Scientist: A glutamate lies on a strand near two histidines at this site on our target, the proteolytic domain of Lon protease from Magnetococcus marinus.

The target sequence is: LTGVGIVTGLAWTALGGATLDIESAQTSTEGNTLLLTGQLGDVMKESARIAFSFLQSNVEKLGGKSERLKGNIHLHVPEGATPKDGPSAGITIATALLSLARTQPLPRRLAMTGEITLTGSVLAVGGVREKVIAARRVGIRELIIPEACRKDYDEVPEHIREGFTVHFVKKYAEVAKLVFG

The starting 90-residue minibinder is: SRLEELRREFEYLAAFVKAVIELNAPVVKSSPEALAAARAVLAIARRIRARLESLSEGELERELGELRRAYAVFRREFRRAMEEYLRRAQ

A model of the two together, with the target as the first chain:
Amino acid sequence: LTGVGIVTGLAWTALGGATLDIESAQTSTEGNTLLLTGQLGDVMKESARIAFSFLQSNVEKLGGKSERLKGNIHLHVPEGATPKDGPSAGITIATALLSLARTQPLPRRLAMTGEITLTGSVLAVGGVREKVIAARRVGIRELIIPEACRKDYDEVPEHIREGFTVHFVKKYAEVAKLVFG
Amino acid sequence: SRLEELRREFEYLAAFVKAVIELNAPVVKSSPEALAAARAVLAIARRIRARLESLSEGELERELGELRRAYAVFRREFRRAMEEYLRRAQ
Repeated sequence: LTGVGIVTGLAWTALGGATLDIESAQTSTEGNTLLLTGQLGDVMKESARIAFSFLQSNVEKLGGKSERLKGNIHLHVPEGATPKDGPSAGITIATALLSLARTQPLPRRLAMTGEITLTGSVLAVGGVREKVIAARRVGIRELIIPEACRKDYDEVPEHIREGFTVHFVKKYAEVAKLVFG
Repeated sequence: SRLEELRREFEYLAAFVKAVIELNAPVVKSSPEALAAARAVLAIARRIRARLESLSEGELERELGELRRAYAVFRREFRRAMEEYLRRAQ
């Protein structure tokens, strides 16, 4: 699923791997809020604020317009079977916000997972095997995952990995270039 | 109060839905099903807004439920529309 401000992430829950959609929109050009909805846990809420702060400092360098991130920004994770928490949607949230700031949808079906820091580093996450299986289940064959997860990815059985194009990244700027050019 | 909370929830949901549809208008317009679903969501939001100050707590909860269900239908049709839109761009 893609659209302006919409990005598919990969999650690992108590029920196994899953995809999750992150939707964002500027609901008003006036105001100064980041509204977060969708049964997000505290760690995921913090991760969303970190991604937003990173973009406020870097959006122009990444090809977006800073005015598209001003006013009231609403970030929503649609209904899922399980409440979501943890930092692994960090780059997914950042990409949703960057898509909004660029007014550009993602150009192809891809999914991603990775923690983002205030300085734009992409950190390792868990559940790589389960996340690959979840992507395969929904027909996604292109992934962006942290370079630090390369060993975890290499340990996924070959029949599960077959047909995937995987991009291993260390910094968010690499994600932005892969997705938007 | 609960009623004031519901009114606030309506306002941000209505604004969010409108923004998503407008931001993605080319894809929505490319699909009769997605366009119909988008129009349905917006019509429901307009109906609720016209009566927002007169609706009781129970009435507003019911109307918000209808709006959320209509948005879920839109999301499903939009997903299909986007997949087709991207396929044609290849």

Colleague: Every structure and binding outcome here is computed, and none is measured. The starting design has no reliable placement on the target. Each design edits the best binder so far, which we call the parent.

Scientist: How do isoleucine in place of Val28 and lysine in place of Leu35 change binding?

Colleague: They leave predicted binding just as poor. These positions are in the binder's first and second helices, and the edits produce no dependable pose.

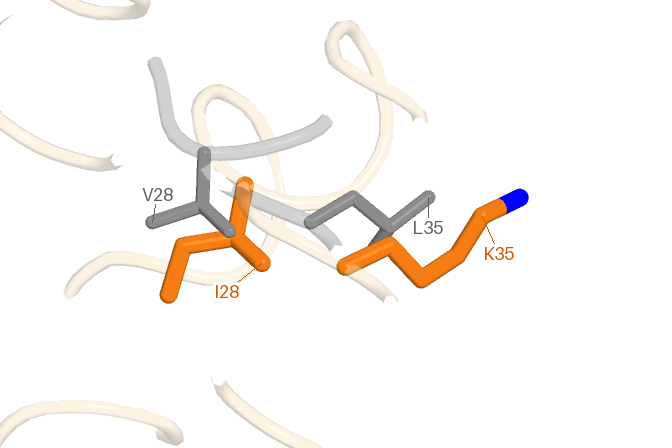
Isoleucine in place of Val28 and lysine in place of Leu35, with old side chains gray and new ones orange; target residues, blue in close-ups, are too distant to draw. Dashes in these pictures mark polar contacts in a single prediction; the discussion ignores those that don't recur across predictions.

Scientist: With serine in place of Ala15, does the binder hold on any differently?

Colleague: Not really; its predicted hold is equally weak. Adding a hydroxyl on the first helix leaves the placement uncertain.

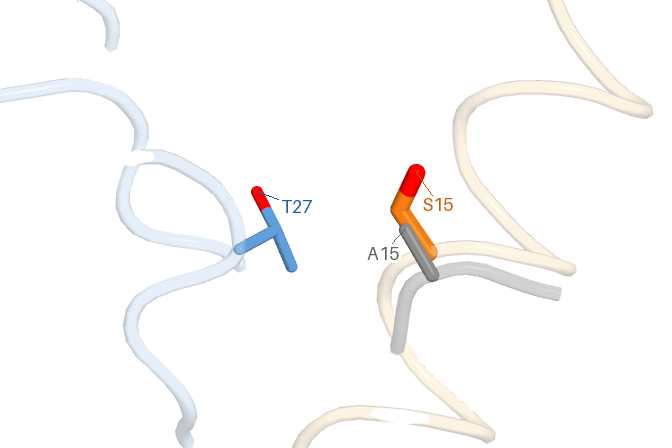
Serine in place of Ala15, with the target's Thr27.

Scientist: Is glutamine in place of Phe16 an improvement?

Colleague: No, it's predicted to be on par. Trading this first-helix ring for an amide still gives no clear interface to interpret.

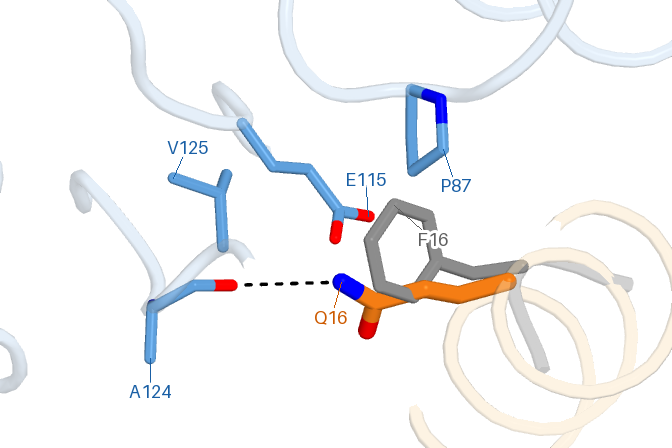
Glutamine in place of Phe16, with the old binder overlaid on the new pose and the target's Pro87, Glu115, Ala124 and Val125.

Scientist: What is the net effect of tyrosine in place of Arg79?

Colleague: No net effect is predicted. With either a charge or an aromatic ring at this third-helix position, the binder finds no convincing fit.

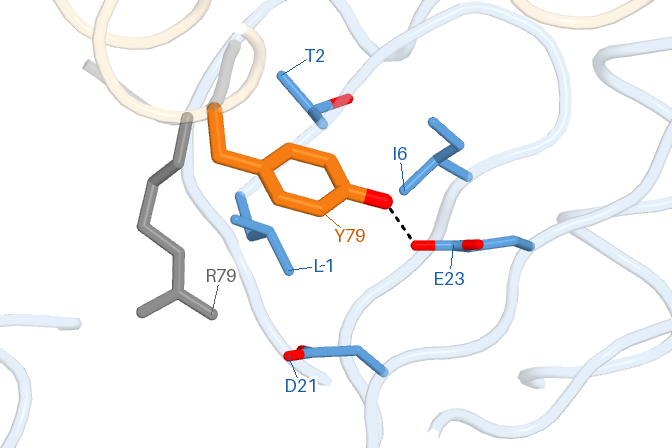
Tyrosine in place of Arg79, with the target's Leu1, Thr2, Ile6, Asp21 and Glu23.

Scientist: Is leucine in place of Phe78 favourable?

Colleague: Neutral, by prediction. A smaller hydrophobic side chain on the third helix leaves the pose unresolved, so the starting design remains the parent.

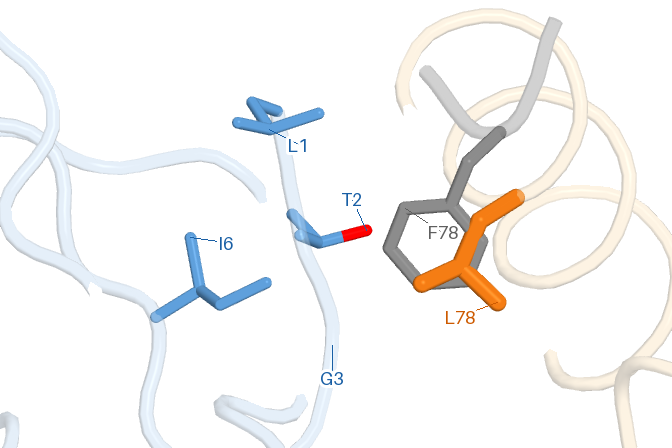
Leucine in place of Phe78, with the target's Leu1, Thr2, Gly3 and Ile6.

Scientist: How does serine in place of Met82 change binding?

Colleague: It boosts predicted binding, and this design becomes the parent. The binder now has a defined pose, in which Ser82, on the third helix, rests against the target's Thr2 and hydrogen-bonds to its backbone. A short side chain with a hydroxyl probably suits this loop better than a long, greasy one.

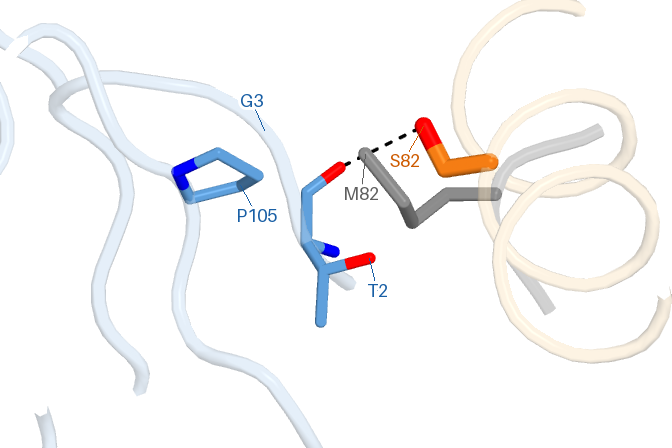
Serine in place of Met82, with the target's Thr2, Gly3 and Pro105.

Scientist: With glutamine in place of both Leu23 and Arg79, does the hold change?

Colleague: Yes, it's predicted to hold far better, and both edits carry forward. On the first helix, Leu23 simply touches the target's Val4. Gln23 keeps that contact, adds Ala25, and hydrogen-bonds to the backbone of the target's Val4 and Ser24. The binder's Asn24 also comes against Val4, while position 79 meets the target's Leu1 either way. The new bonds are a plausible cause, but this design cannot separate the edits.

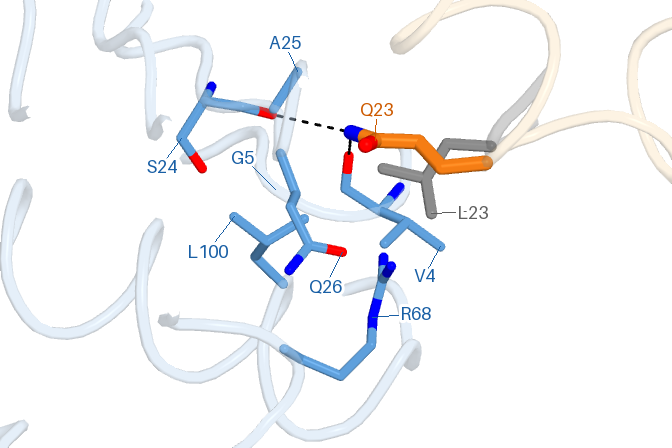
Glutamine in place of Leu23, with the target's Val4, Ser24 and Ala25.

Scientist: Does glutamine in place of Ala19 improve on that parent?

Colleague: No, it's a large predicted step backward. Ala19, on the first helix, sits against the target's Thr27, and with glutamine the reliable pose disappears. There may be too little room for a long side chain.

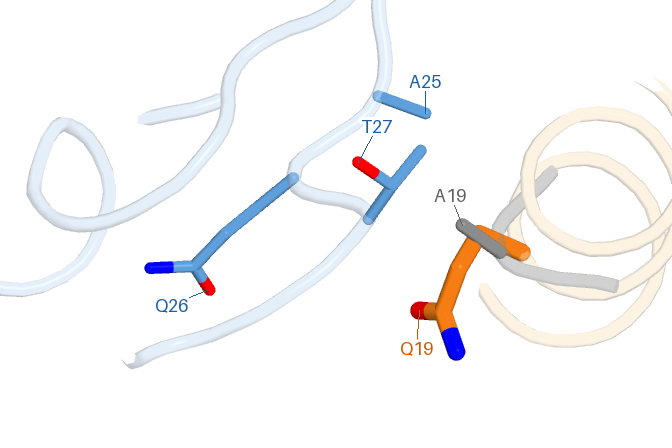
Glutamine in place of Ala19, with the target's Ala25, Gln26 and Thr27.

Scientist: What is the net effect of arginine in place of Gln23?

Colleague: A large net loss in predicted binding, with no trustworthy pose left. Glutamine's amide can both donate and accept hydrogen bonds. Arginine's longer, charged side chain only donates, so it probably cannot match the target backbone at Val4 and Ser24.

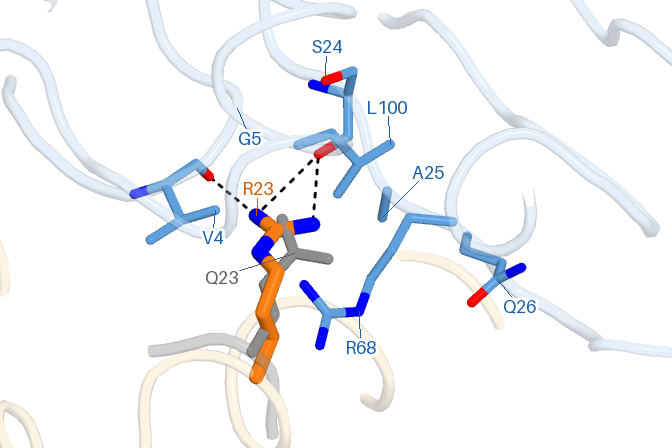
Arginine in place of Gln23, with the target's Val4, Ser24 and Arg68.

Scientist: Are methionine in place of Phe16 and glutamine in place of Ser82 favourable together?

Colleague: No, they're predicted to be strongly unfavourable. Met16 keeps the ring's target partners: Glu23, Ser24, Ala25, His74 and His76. Gln82 touches the target's Thr2 and Pro105 but lacks serine's backbone bond. Despite new contacts elsewhere, the binder's Ala15 and Ala19 leave the target's Thr27, and its Phe78 leaves Leu1. The binder seems to shift, though neither edit can be blamed alone.

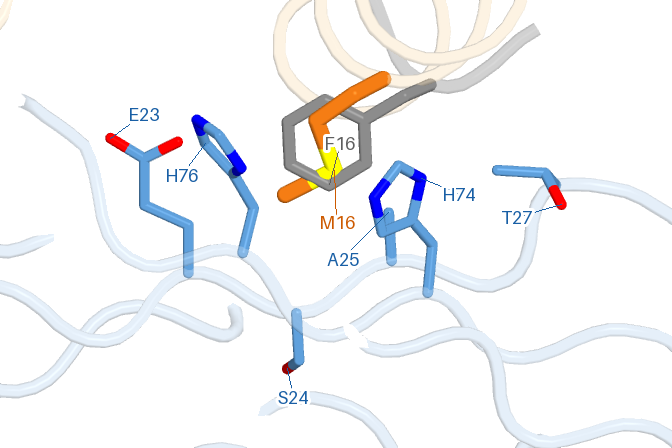
Methionine in place of Phe16, with the target's Glu23, Ala25, His74 and His76.

Scientist: What does serine in place of Ala19 do to binding?

Colleague: It probably erodes predicted binding, so the parent stays. Serine still meets the target's Thr27 and adds a hydrogen bond to the backbone of Gln26, while the binder's Phe78 loses the target's Gly3. These mixed changes don't clearly explain the result.

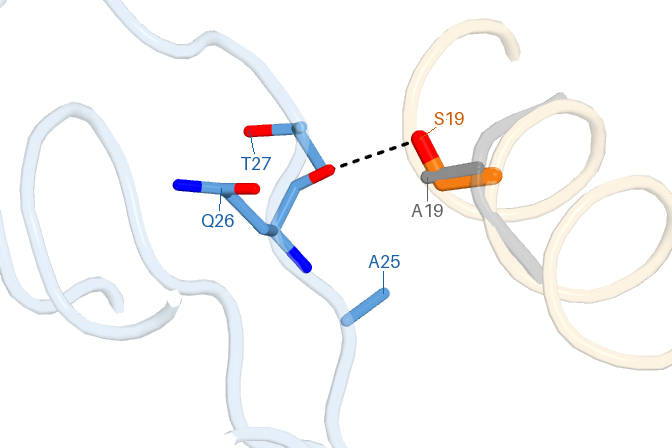
Serine in place of Ala19, with the target's Ala25, Gln26 and Thr27.

Scientist: Does valine in place of Leu86 alter the hold?

Colleague: Yes, the binder is predicted to lose some hold. Both third-helix side chains touch the target's Thr2, while the binder's Phe78 trades the target's Gly3 for Ile6. Valine's shorter reach or lower preference for helices may be responsible.

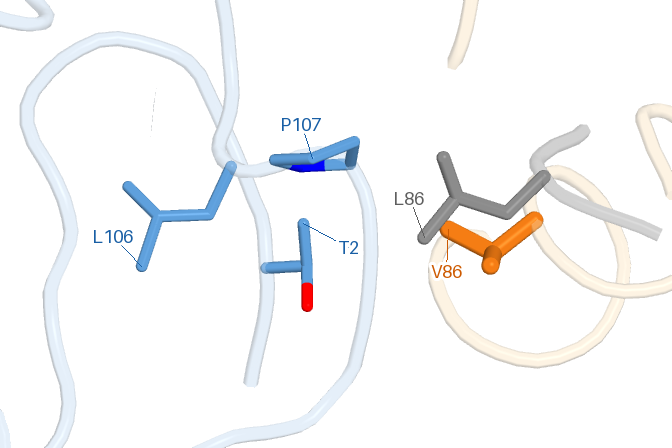
Valine in place of Leu86, with the target's Thr2, Leu106 and Pro107.

Scientist: Are leucine in place of Tyr12 and glutamate in place of the binder's Arg68 an improvement?

Colleague: No, a predicted step backward. Position 12, on the first helix, still meets the target's Leu35, and position 68, on the third, has no lasting target contact either way. The binder's Phe16 gains the target's Thr27 but loses Glu23 and Ser24, and the binder's Tyr71 loses its hydrogen bond to Glu23. Either edit could be behind this.

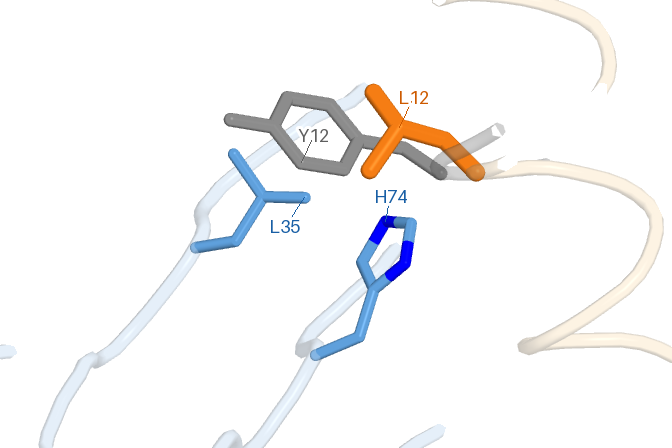
Leucine in place of Tyr12, with the target's Leu35 and His74.

Scientist: What is the net effect of leucine back in place of Gln23?

Colleague: A large predicted net loss. Leucine still touches the target's Val4, but its side chain cannot hydrogen-bond, and the binder's Asn24 and Leu86 lose their contacts too. Because Gln79 stays, this design isolates the value of Gln23, which likely lies in its bonds to the target backbone.

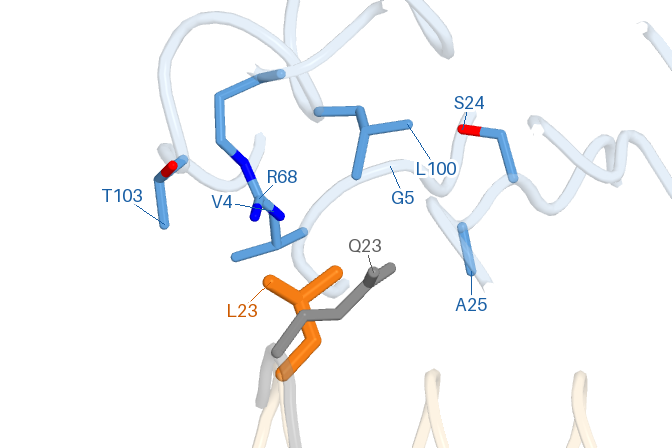
Leucine in place of Gln23, with the target's Val4, Ser24 and Ala25.

Scientist: Is methionine in place of Val20 favourable?

Colleague: Yes, slightly, by prediction, and this design becomes the parent. Valine, on the first helix, only grazes the target's Ala25, whereas methionine reaches Ile6 and Glu23. Its flexible length seems to fill spare room, although the binder's Phe16 loses the target's Ser24.

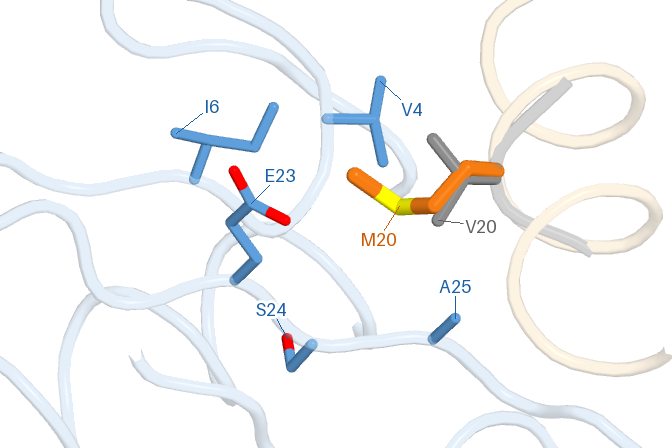
Methionine in place of Val20, with the target's Ile6, Glu23 and Ala25.

Scientist: How does threonine in place of Tyr12 change binding?

Colleague: It leaves predicted binding about as is, and the parent stays. Tyrosine lies against the target's Leu35, while threonine just brushes Leu35 and His74. The binder's Arg75 also loses its salt bridge to the target's Asp21, so neither that bridge nor the ring appears essential.

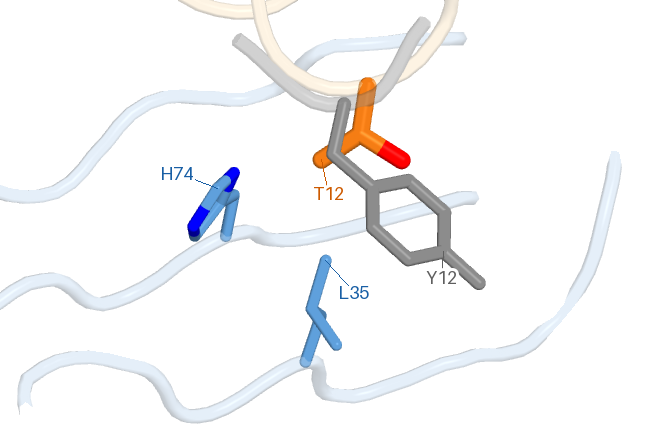
Threonine in place of Tyr12, with the target's Leu35 and His74.

Scientist: With tyrosine in place of Asn24, does the binder hold differently?

Colleague: Yes, its predicted hold falls sharply. Asn24, on the first helix, nestles against the target's Gly3 and Val4 and hydrogen-bonds to the Val4 backbone. With tyrosine there is no credible pose, perhaps because the ring crowds that loop.

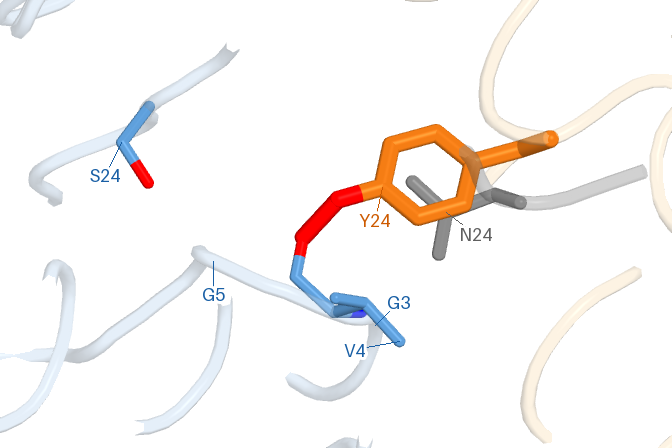
Tyrosine in place of Asn24, with the target's Gly3, Val4, Gly5 and Ser24.

Scientist: Is histidine in place of Met20 an improvement?

Colleague: No, it's predicted to be a step backward. Histidine keeps the contact with the target's Ile6 but loses Glu23, and gains elsewhere don't compensate. A rigid polar ring may fit here less well than nonpolar methionine or valine.

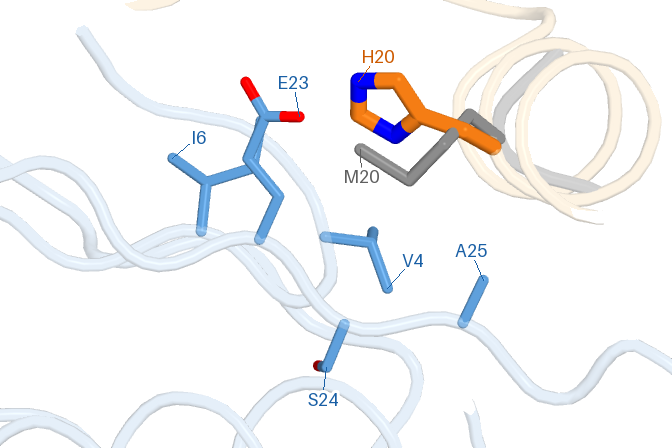
Histidine in place of Met20, with the target's Ile6 and Glu23.

Scientist: Which design is best overall?

Colleague: The one combining Met20, Gln23, Gln79 and Ser82. It is predicted to bind far better than the start, with moderate confidence in its interface.

Its sequence is: SRLEELRREFEYLAAFVKAMIEQNAPVVKSSPEALAAARAVLAIARRIRARLESLSEGELERELGELRRAYAVFRREFQRASEEYLRRAQ

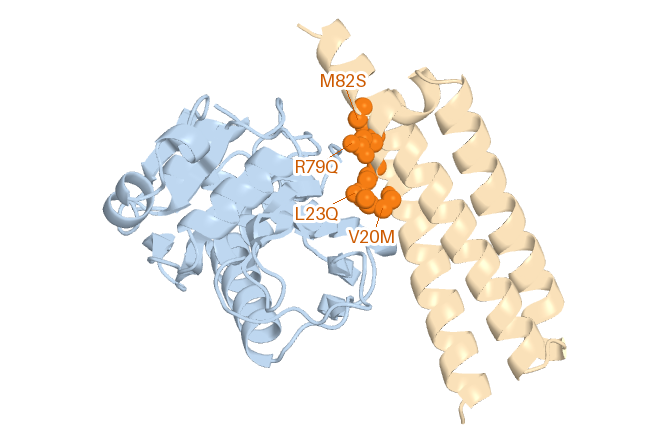
The final complex, with the target pale blue, the binder pale orange and side chains that differ from the start as orange spheres.

Scientist: What does this target want from a binder?

Colleague: The predictions favour neutral polar side chains that hydrogen-bond to its backbone. The clearest is the binder's Gln23, reaching the target's Val4 and Ser24, joined by Asn24 at Val4 and Ser82 at Thr2. Around these, they favour a small alanine at binder position 19, leucine at 86 and, slightly, flexible methionine at 20. The binder's Phe16 covers the target's strands, its Phe78 meets the opening loop, and its Arg75 pairs with the target's Asp21 and Glu23, though no design tests these alone in a settled pose.

The predictions disfavour leucine or arginine at binder position 23, bulk at 19, 24 and probably 82, and histidine at 20. Extra contacts alone don't ensure a gain, so the safer course is to preserve the backbone bonds and the close fit around them.